# Mutating a minibinder against ribosomal protein uL24

The target was large ribosomal subunit protein uL24 from Methanothermobacter thermautotrophicus.

Target sequence: MSKQPRKQRKYIYEAPLHARRKMMSANLSRELREEYGRRSLPLRKGDKVEILRGDFRGHEGKVEKVDLKRYRVYVEGATIQKVDGTTVYFPLHPSNLRIVDLNLDDEKRIKILERKG

Starting binder: DEEDDELFNELMAILAFAFFEQLDEFEDALERTESEEDREILERAIRDFIEYFLRLYDEIERAFDDQ

Backbone model:
Amino acid sequence: MSKQPRKQRKYIYEAPLHARRKMMSANLSRELREEYGRRSLPLRKGDKVEILRGDFRGHEGKVEKVDLKRYRVYVEGATIQKVDGTTVYFPLHPSNLRIVDLNLDDEKRIKILERKG
Amino acid sequence: DEEDDELFNELMAILAFAFFEQLDEFEDALERTESEEDREILERAIRDFIEYFLRLYDEIERAFDDQ
Repeated sequence: MSKQPRKQRKYIYEAPLHARRKMMSANLSRELREEYGRRSLPLRKGDKVEILRGDFRGHEGKVEKVDLKRYRVYVEGATIQKVDGTTVYFPLHPSNLRIVDLNLDDEKRIKILERKG
Repeated sequence: DEEDDELFNELMAILAFAFFEQLDEFEDALERTESEEDREILERAIRDFIEYFLRLYDEIERAFDDQ
């Protein structure tokens, strides 16, 4: 006997992705916090971030990819060279990043920012 | 301040690792579920887990926002 109304089925497919996106949040810079009234925001491809820790500390670059499955973020210019000579992105965690400029190409994101502040 | 930001980041990283790992286990289990009854039980557990964790995240964020 099925108890899967249309809304419940949609929730099971979409809610895990929504929650993963929320967990992929990074702190906003002081300027952005003052402008938008938020401490953090889910990362998007195209956001400009500063790396706060590790070998790339101080590096600024745009987010190239957000990997919701593996909890990894890849940033332009933050790469390492493997033994075989190929270059790959160094995987970063959102907690090591600060957003310094937002990608506002997505109108859904703009709506989220307007609701909060 | 910067110390509060570091504490927030550390706490949220711990929560995120736990969340991703448990959600992956739930999604794998859902894929293996064969009966509709067991699937419904698992789907409710996943819903409750997500709702609890999102509430926890918001409570922690609010605790740091009075800075």

Every structure and binding effect described here was computed, not measured.

## Design 1: F53→L and L54→E

Carrying F53→L and L54→E, the binder was predicted to be weaker than the starting design, which remained the current lead. On its second helix, F53 had rested against target M23, and L54 against target A19 and K22. L53 lost that contact and E54 only grazed its neighbours. Lost hydrophobic packing was a plausible cause, though neither mutation was tested alone.

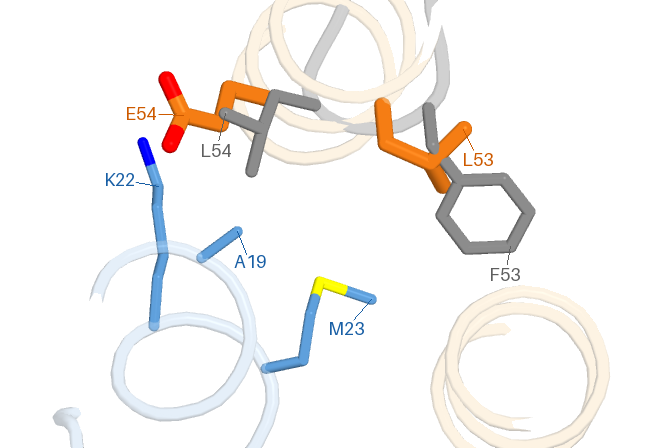
F53→L and L54→E beside target A19, K22 and M23, with old side chains gray, new ones orange and target residues blue. Each close-up shows one of several predicted models, with close polar atoms joined by dashes; a bond that most other predictions lack is treated as absent in the text.

## Design 2: F8→D

Once F8→D was introduced, the modelled binder became far weaker. F8, on the first helix, had lain against target R39. Although aspartate can pair with arginine, this variant could not be placed reliably on the target, leaving no new contacts to interpret.

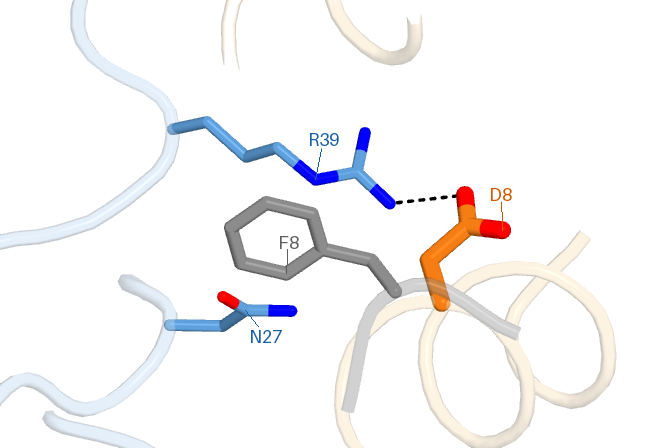
F8→D with target N27 and R39.

## Design 3: D24→N and E40→A

Together, D24→N and E40→A seemed to help predicted binding, and this design became the current lead. Binder D24 had formed a salt bridge with target R20. N24 hydrogen-bonded to R20 instead, and also met target K69 through packing and a bond to its backbone. An amide can donate hydrogen bonds as well as accept them, which may explain the gain. Binder position 40 made no lasting contact either way, but its contribution was not isolated.

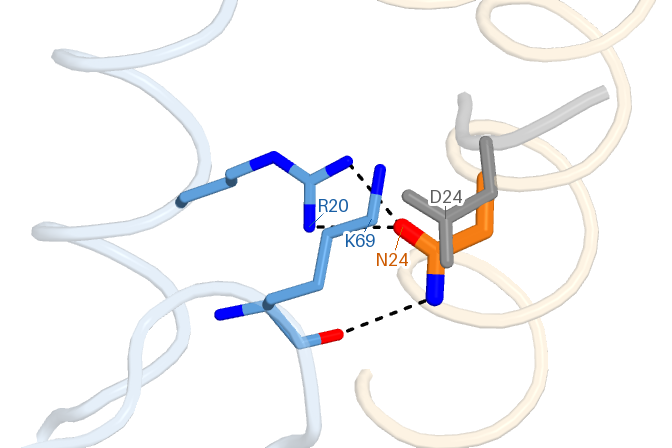
D24→N with target R20 and K69.

## Design 4: E43→M and D65→L

For computed binding, E43→M with D65→L was strongly detrimental. Binder M43 packed against target Q8 and I12, where glutamate had only brushed I12. However, L65 gave up a salt bridge to target R39, and hydrogen bonds from binder F64 to R39 and from binder N24 to target K69 disappeared. These polar losses may have outweighed the new packing.

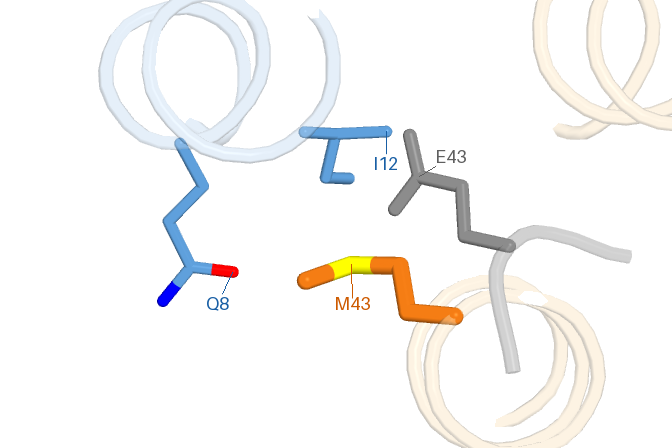
E43→M with target Q8 and I12.

## Design 5: F17→E and Y57→K

As a result of F17→E and Y57→K, predicted affinity fell sharply. Binder F17 had packed against target Y71 and H93; E17 kept H93 but otherwise turned to target R53 and N96. Binder K57 lost the tyrosine's contacts with target K22 and M23. The whole binder sat differently, suggesting that the new polar bonds could not replace the original fit.

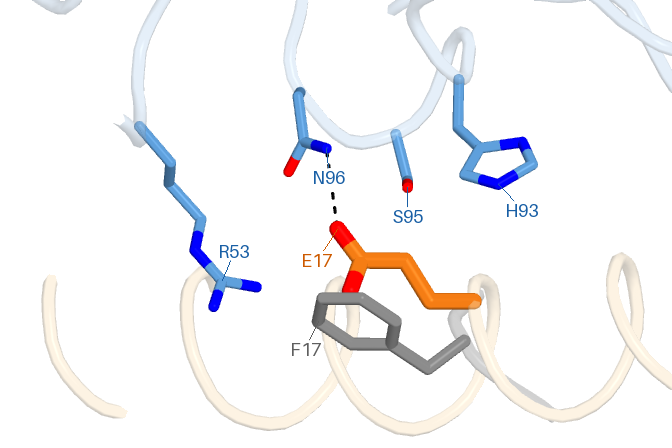
F17→E with target R53, H93, S95 and N96, the old binder laid onto the new pose.

## Design 6: D4→V

The modelled interaction of the D4→V variant kept roughly the strength of the current lead, and the mutation was not retained. Both side chains merely skimmed target R39, so this position probably contributed little.

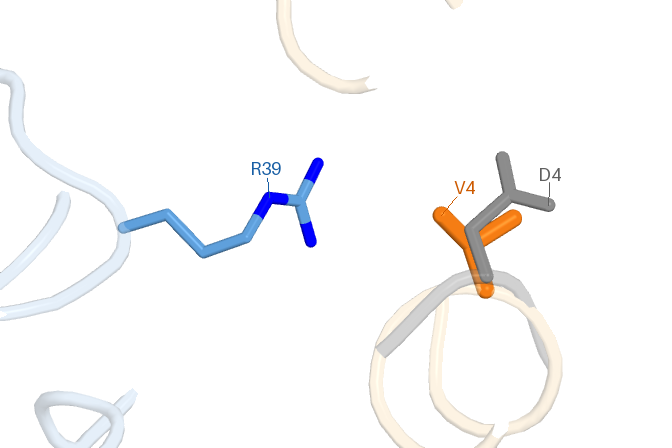
D4→V beside target R39.

## Design 7: F8→Y

With F8→Y, the binder was expected to be slightly stronger, and it became the current lead. Tyrosine kept the ring against target R39, extended the packing to target N27 and S40, and hydrogen-bonded to S40. The added hydroxyl seemed to suit this polar patch. Meanwhile, binder F53 lost target M23 and binder D65 lost its salt bridge to R39, perhaps limiting the gain.

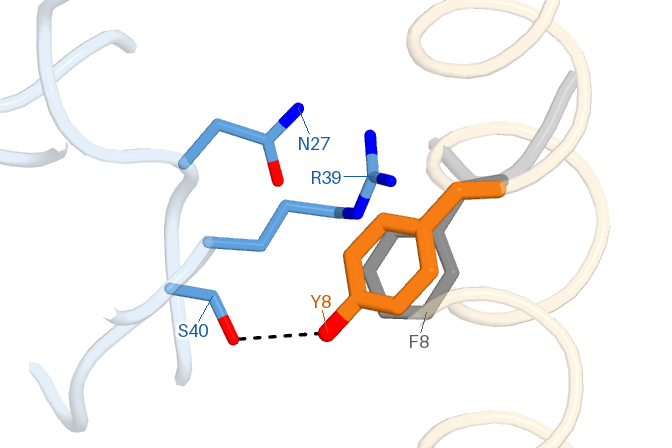
F8→Y with target N27, R39 and S40.

## Design 8: E6→D

After E6→D, the modelled binder became neither appreciably tighter nor weaker, so the current lead stood. The shorter side chain lost its salt bridge to target R53. Binder E10, a helical turn away, formed one instead and may have compensated.

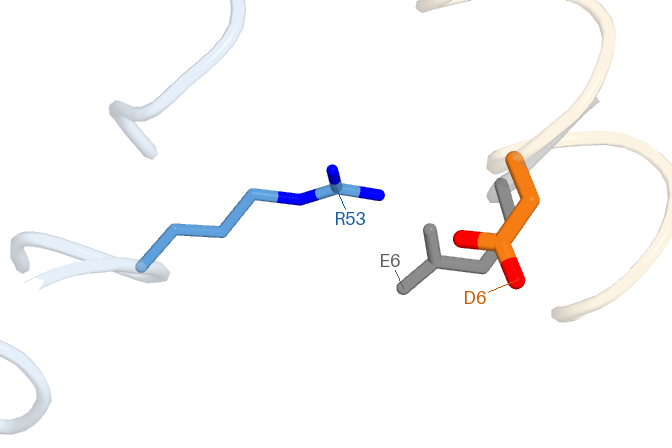
E6→D with target R53.

## Design 9: Y8→F and D38→R

Y8→F with D38→R seemed not to matter for predicted binding, and neither was kept. Binder F8 touched only target R39, while position 38 had no stable partner before or after. A new hydrogen bond from binder Y57 to target S40 may have offset the one lost with Y8.

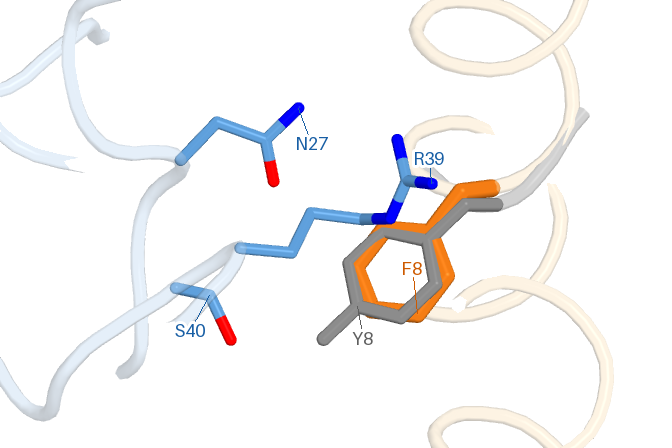
Y8→F with target N27, R39 and S40.

## Design 10: Y8→N and F20→L

As far as computed binding went, Y8→N with F20→L was about neutral, leaving the current lead unchanged. Binder N8 made no persistent contact, and L20 held target R20, M23 and Y71 while releasing M24, L68 and K69. Binder D5 also lost its salt bridges. New packing by binder A13 and A16 possibly compensated. Since asparagine was tolerated here, the trouble with F8→D may have involved charge more than the missing ring.

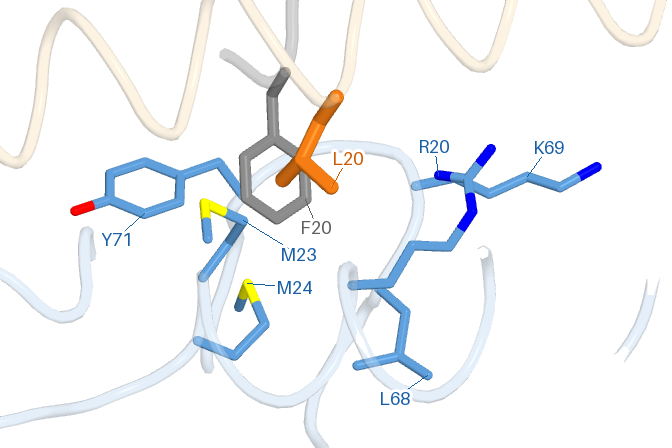
F20→L with target R20, M23, M24, L68, K69 and Y71.

## Design 11: F20→L and Y57→L

Following F20→L and Y57→L, predicted affinity roughly held, and the pair was set aside. Binder L20 again covered target R20, M23 and Y71, while L57 kept target M23 but lost K22 and a hydrogen bond to S25. Leucine apparently preserved enough of the nonpolar cover around M23.

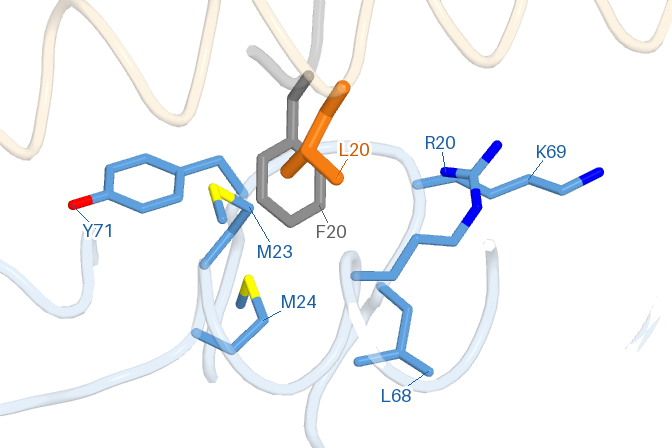
F20→L among target R20, M23, M24, L68, K69 and Y71.

## Design 12: F17→M and Y57→H

The computed interaction of the variant with F17→M and Y57→H gained a little strength, making it the current lead. Binder M17 kept the packing against target Y71 and H93. H57 stayed against target K22 and M23, without the tyrosine's hydrogen bond to target S25. Unlike the charged pair in design 5, these residues preserved both patches, though the contacts did not explain the gain.

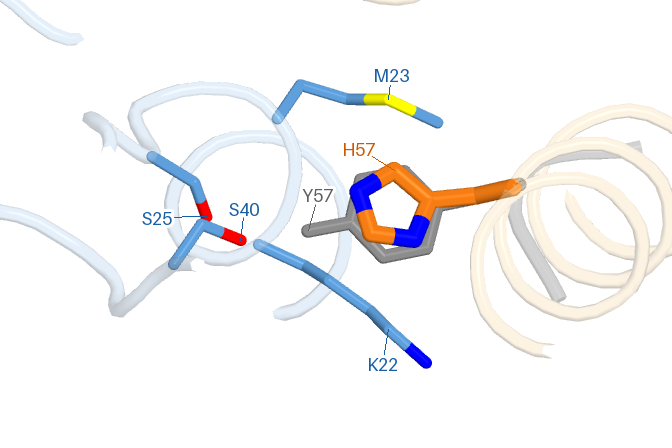
Y57→H with target K22, M23, S25 and S40.

## Design 13: A13→G, E43→M and R47→L

Carrying A13→G, E43→M and R47→L, the binder was predicted to be slightly stronger and became the current lead. Binder G13, like alanine, scarcely met target Y71 and S95. M43 took over the packing against target I12, and L47 brushed target I12 and A15, where arginine had made no lasting contact. Nonpolar side chains may suit that patch, but no mutation could be credited alone. Evidently M43, also present in design 4, was not always harmful.

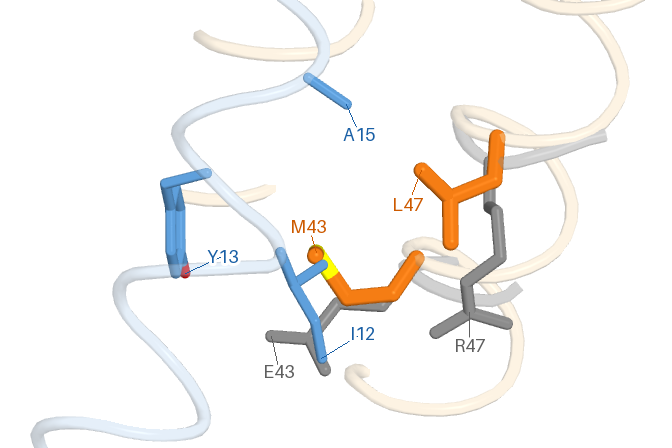
E43→M and R47→L with target I12, Y13 and A15.

## Design 14: H57→K and D65→L

With H57→K and D65→L in place, the modelled binder held about as tightly as before, and neither was carried forward. Binder K57 kept target M23 but lost K22. Binder D65 had by now only a glancing contact with target R39, so replacing it probably cost little. Tolerance of K57 also cast suspicion on F17→E in design 5, although the backgrounds differed.

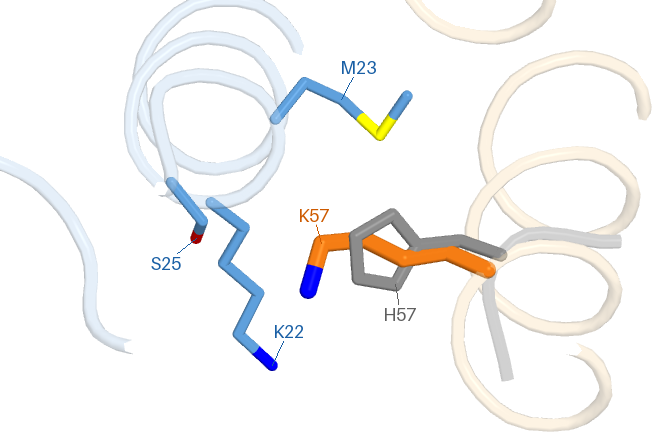
H57→K with target K22, M23 and S25.

## Design 15: D5→Y and H57→Y

D5→Y with H57→Y seemed to hurt predicted binding, and both were dropped. Binder Y5 traded salt bridges to target R33 and R39 for packing against target N27, while Y57 touched only target M23. Binder F64 also lost its backbone bond to R39. Poorer charge pairing was a possible cause, though design 10 had lost the same salt bridges without a net penalty.

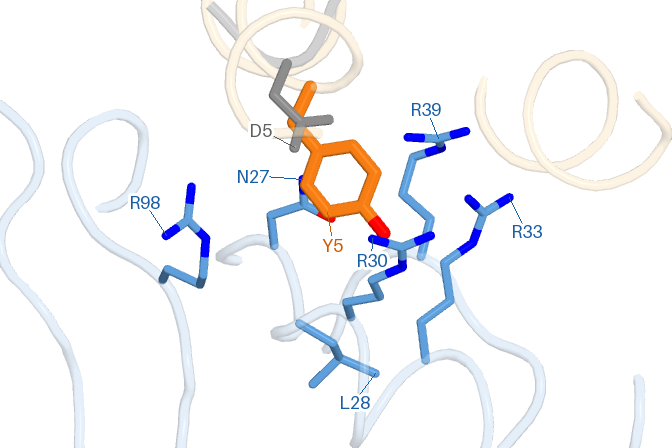
D5→Y with target N27, R30, R33 and R39.

## Design 16: G13→K and D58→Y

For predicted binding, G13→K with D58→Y was essentially neutral, and the current lead stood. Binder K13, like glycine, hardly engaged the target, and Y58 gave up a salt bridge to target K22. New contacts from binder I46 to target I12 and binder E51 to target Y11 may have balanced the loss.

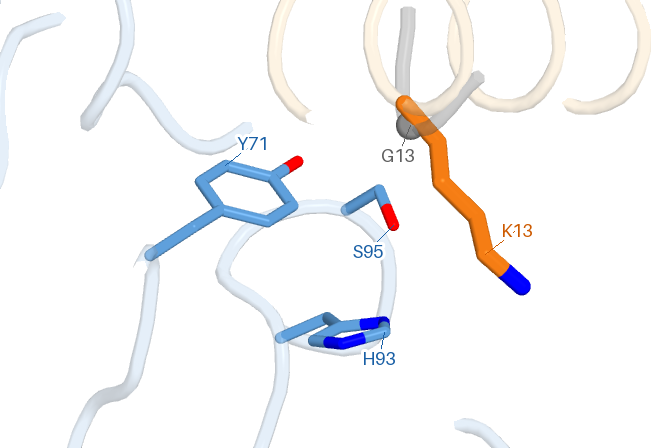
G13→K with target Y71, H93 and S95.

## The final design and what the target wants

Design 13 was the best overall and was predicted to bind far better than the start. It carried F8→Y, A13→G, F17→M, D24→N, E40→A, E43→M, R47→L and Y57→H.

Final binder: DEEDDELYNELMGILAMAFFEQLNEFEDALERTESEEDRAILMRAILDFIEYFLRLHDEIERAFDDQ

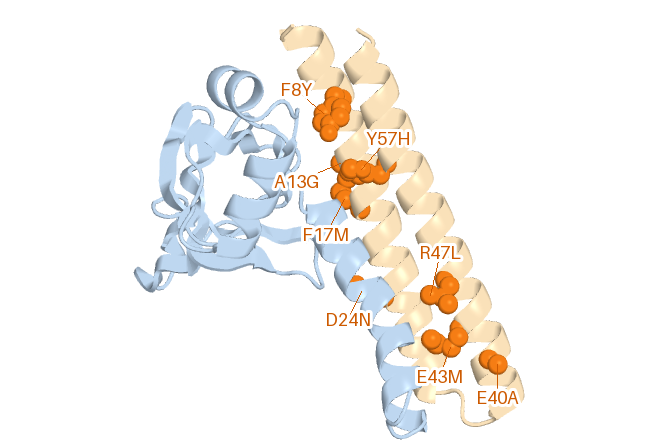
The final complex, with the target pale blue, the binder pale orange and side chains that differ from the start as orange spheres.

The predictions favored a hydrophobic face over target P16, A19, M23 and Y71, built from binder residues including F19, F20, L23, I50 and L54. Binder position 17 suited methionine or phenylalanine against target Y71 and H93. In the combinations tried, position 20 accepted leucine and position 57 accepted several side chains that still reached target M23.

Around that face, they favored polar partners: binder N24 for target R20 and the K69 backbone, Y8 for target R39 and S40, and probably an acid at position 5 for target R33 and R39.

Despite the target's many basic residues, acids were not welcome everywhere. The predictions argued against aspartate at binder position 8 and, less certainly because those mutations came in pairs, against glutamate at the packing positions 17 and 54.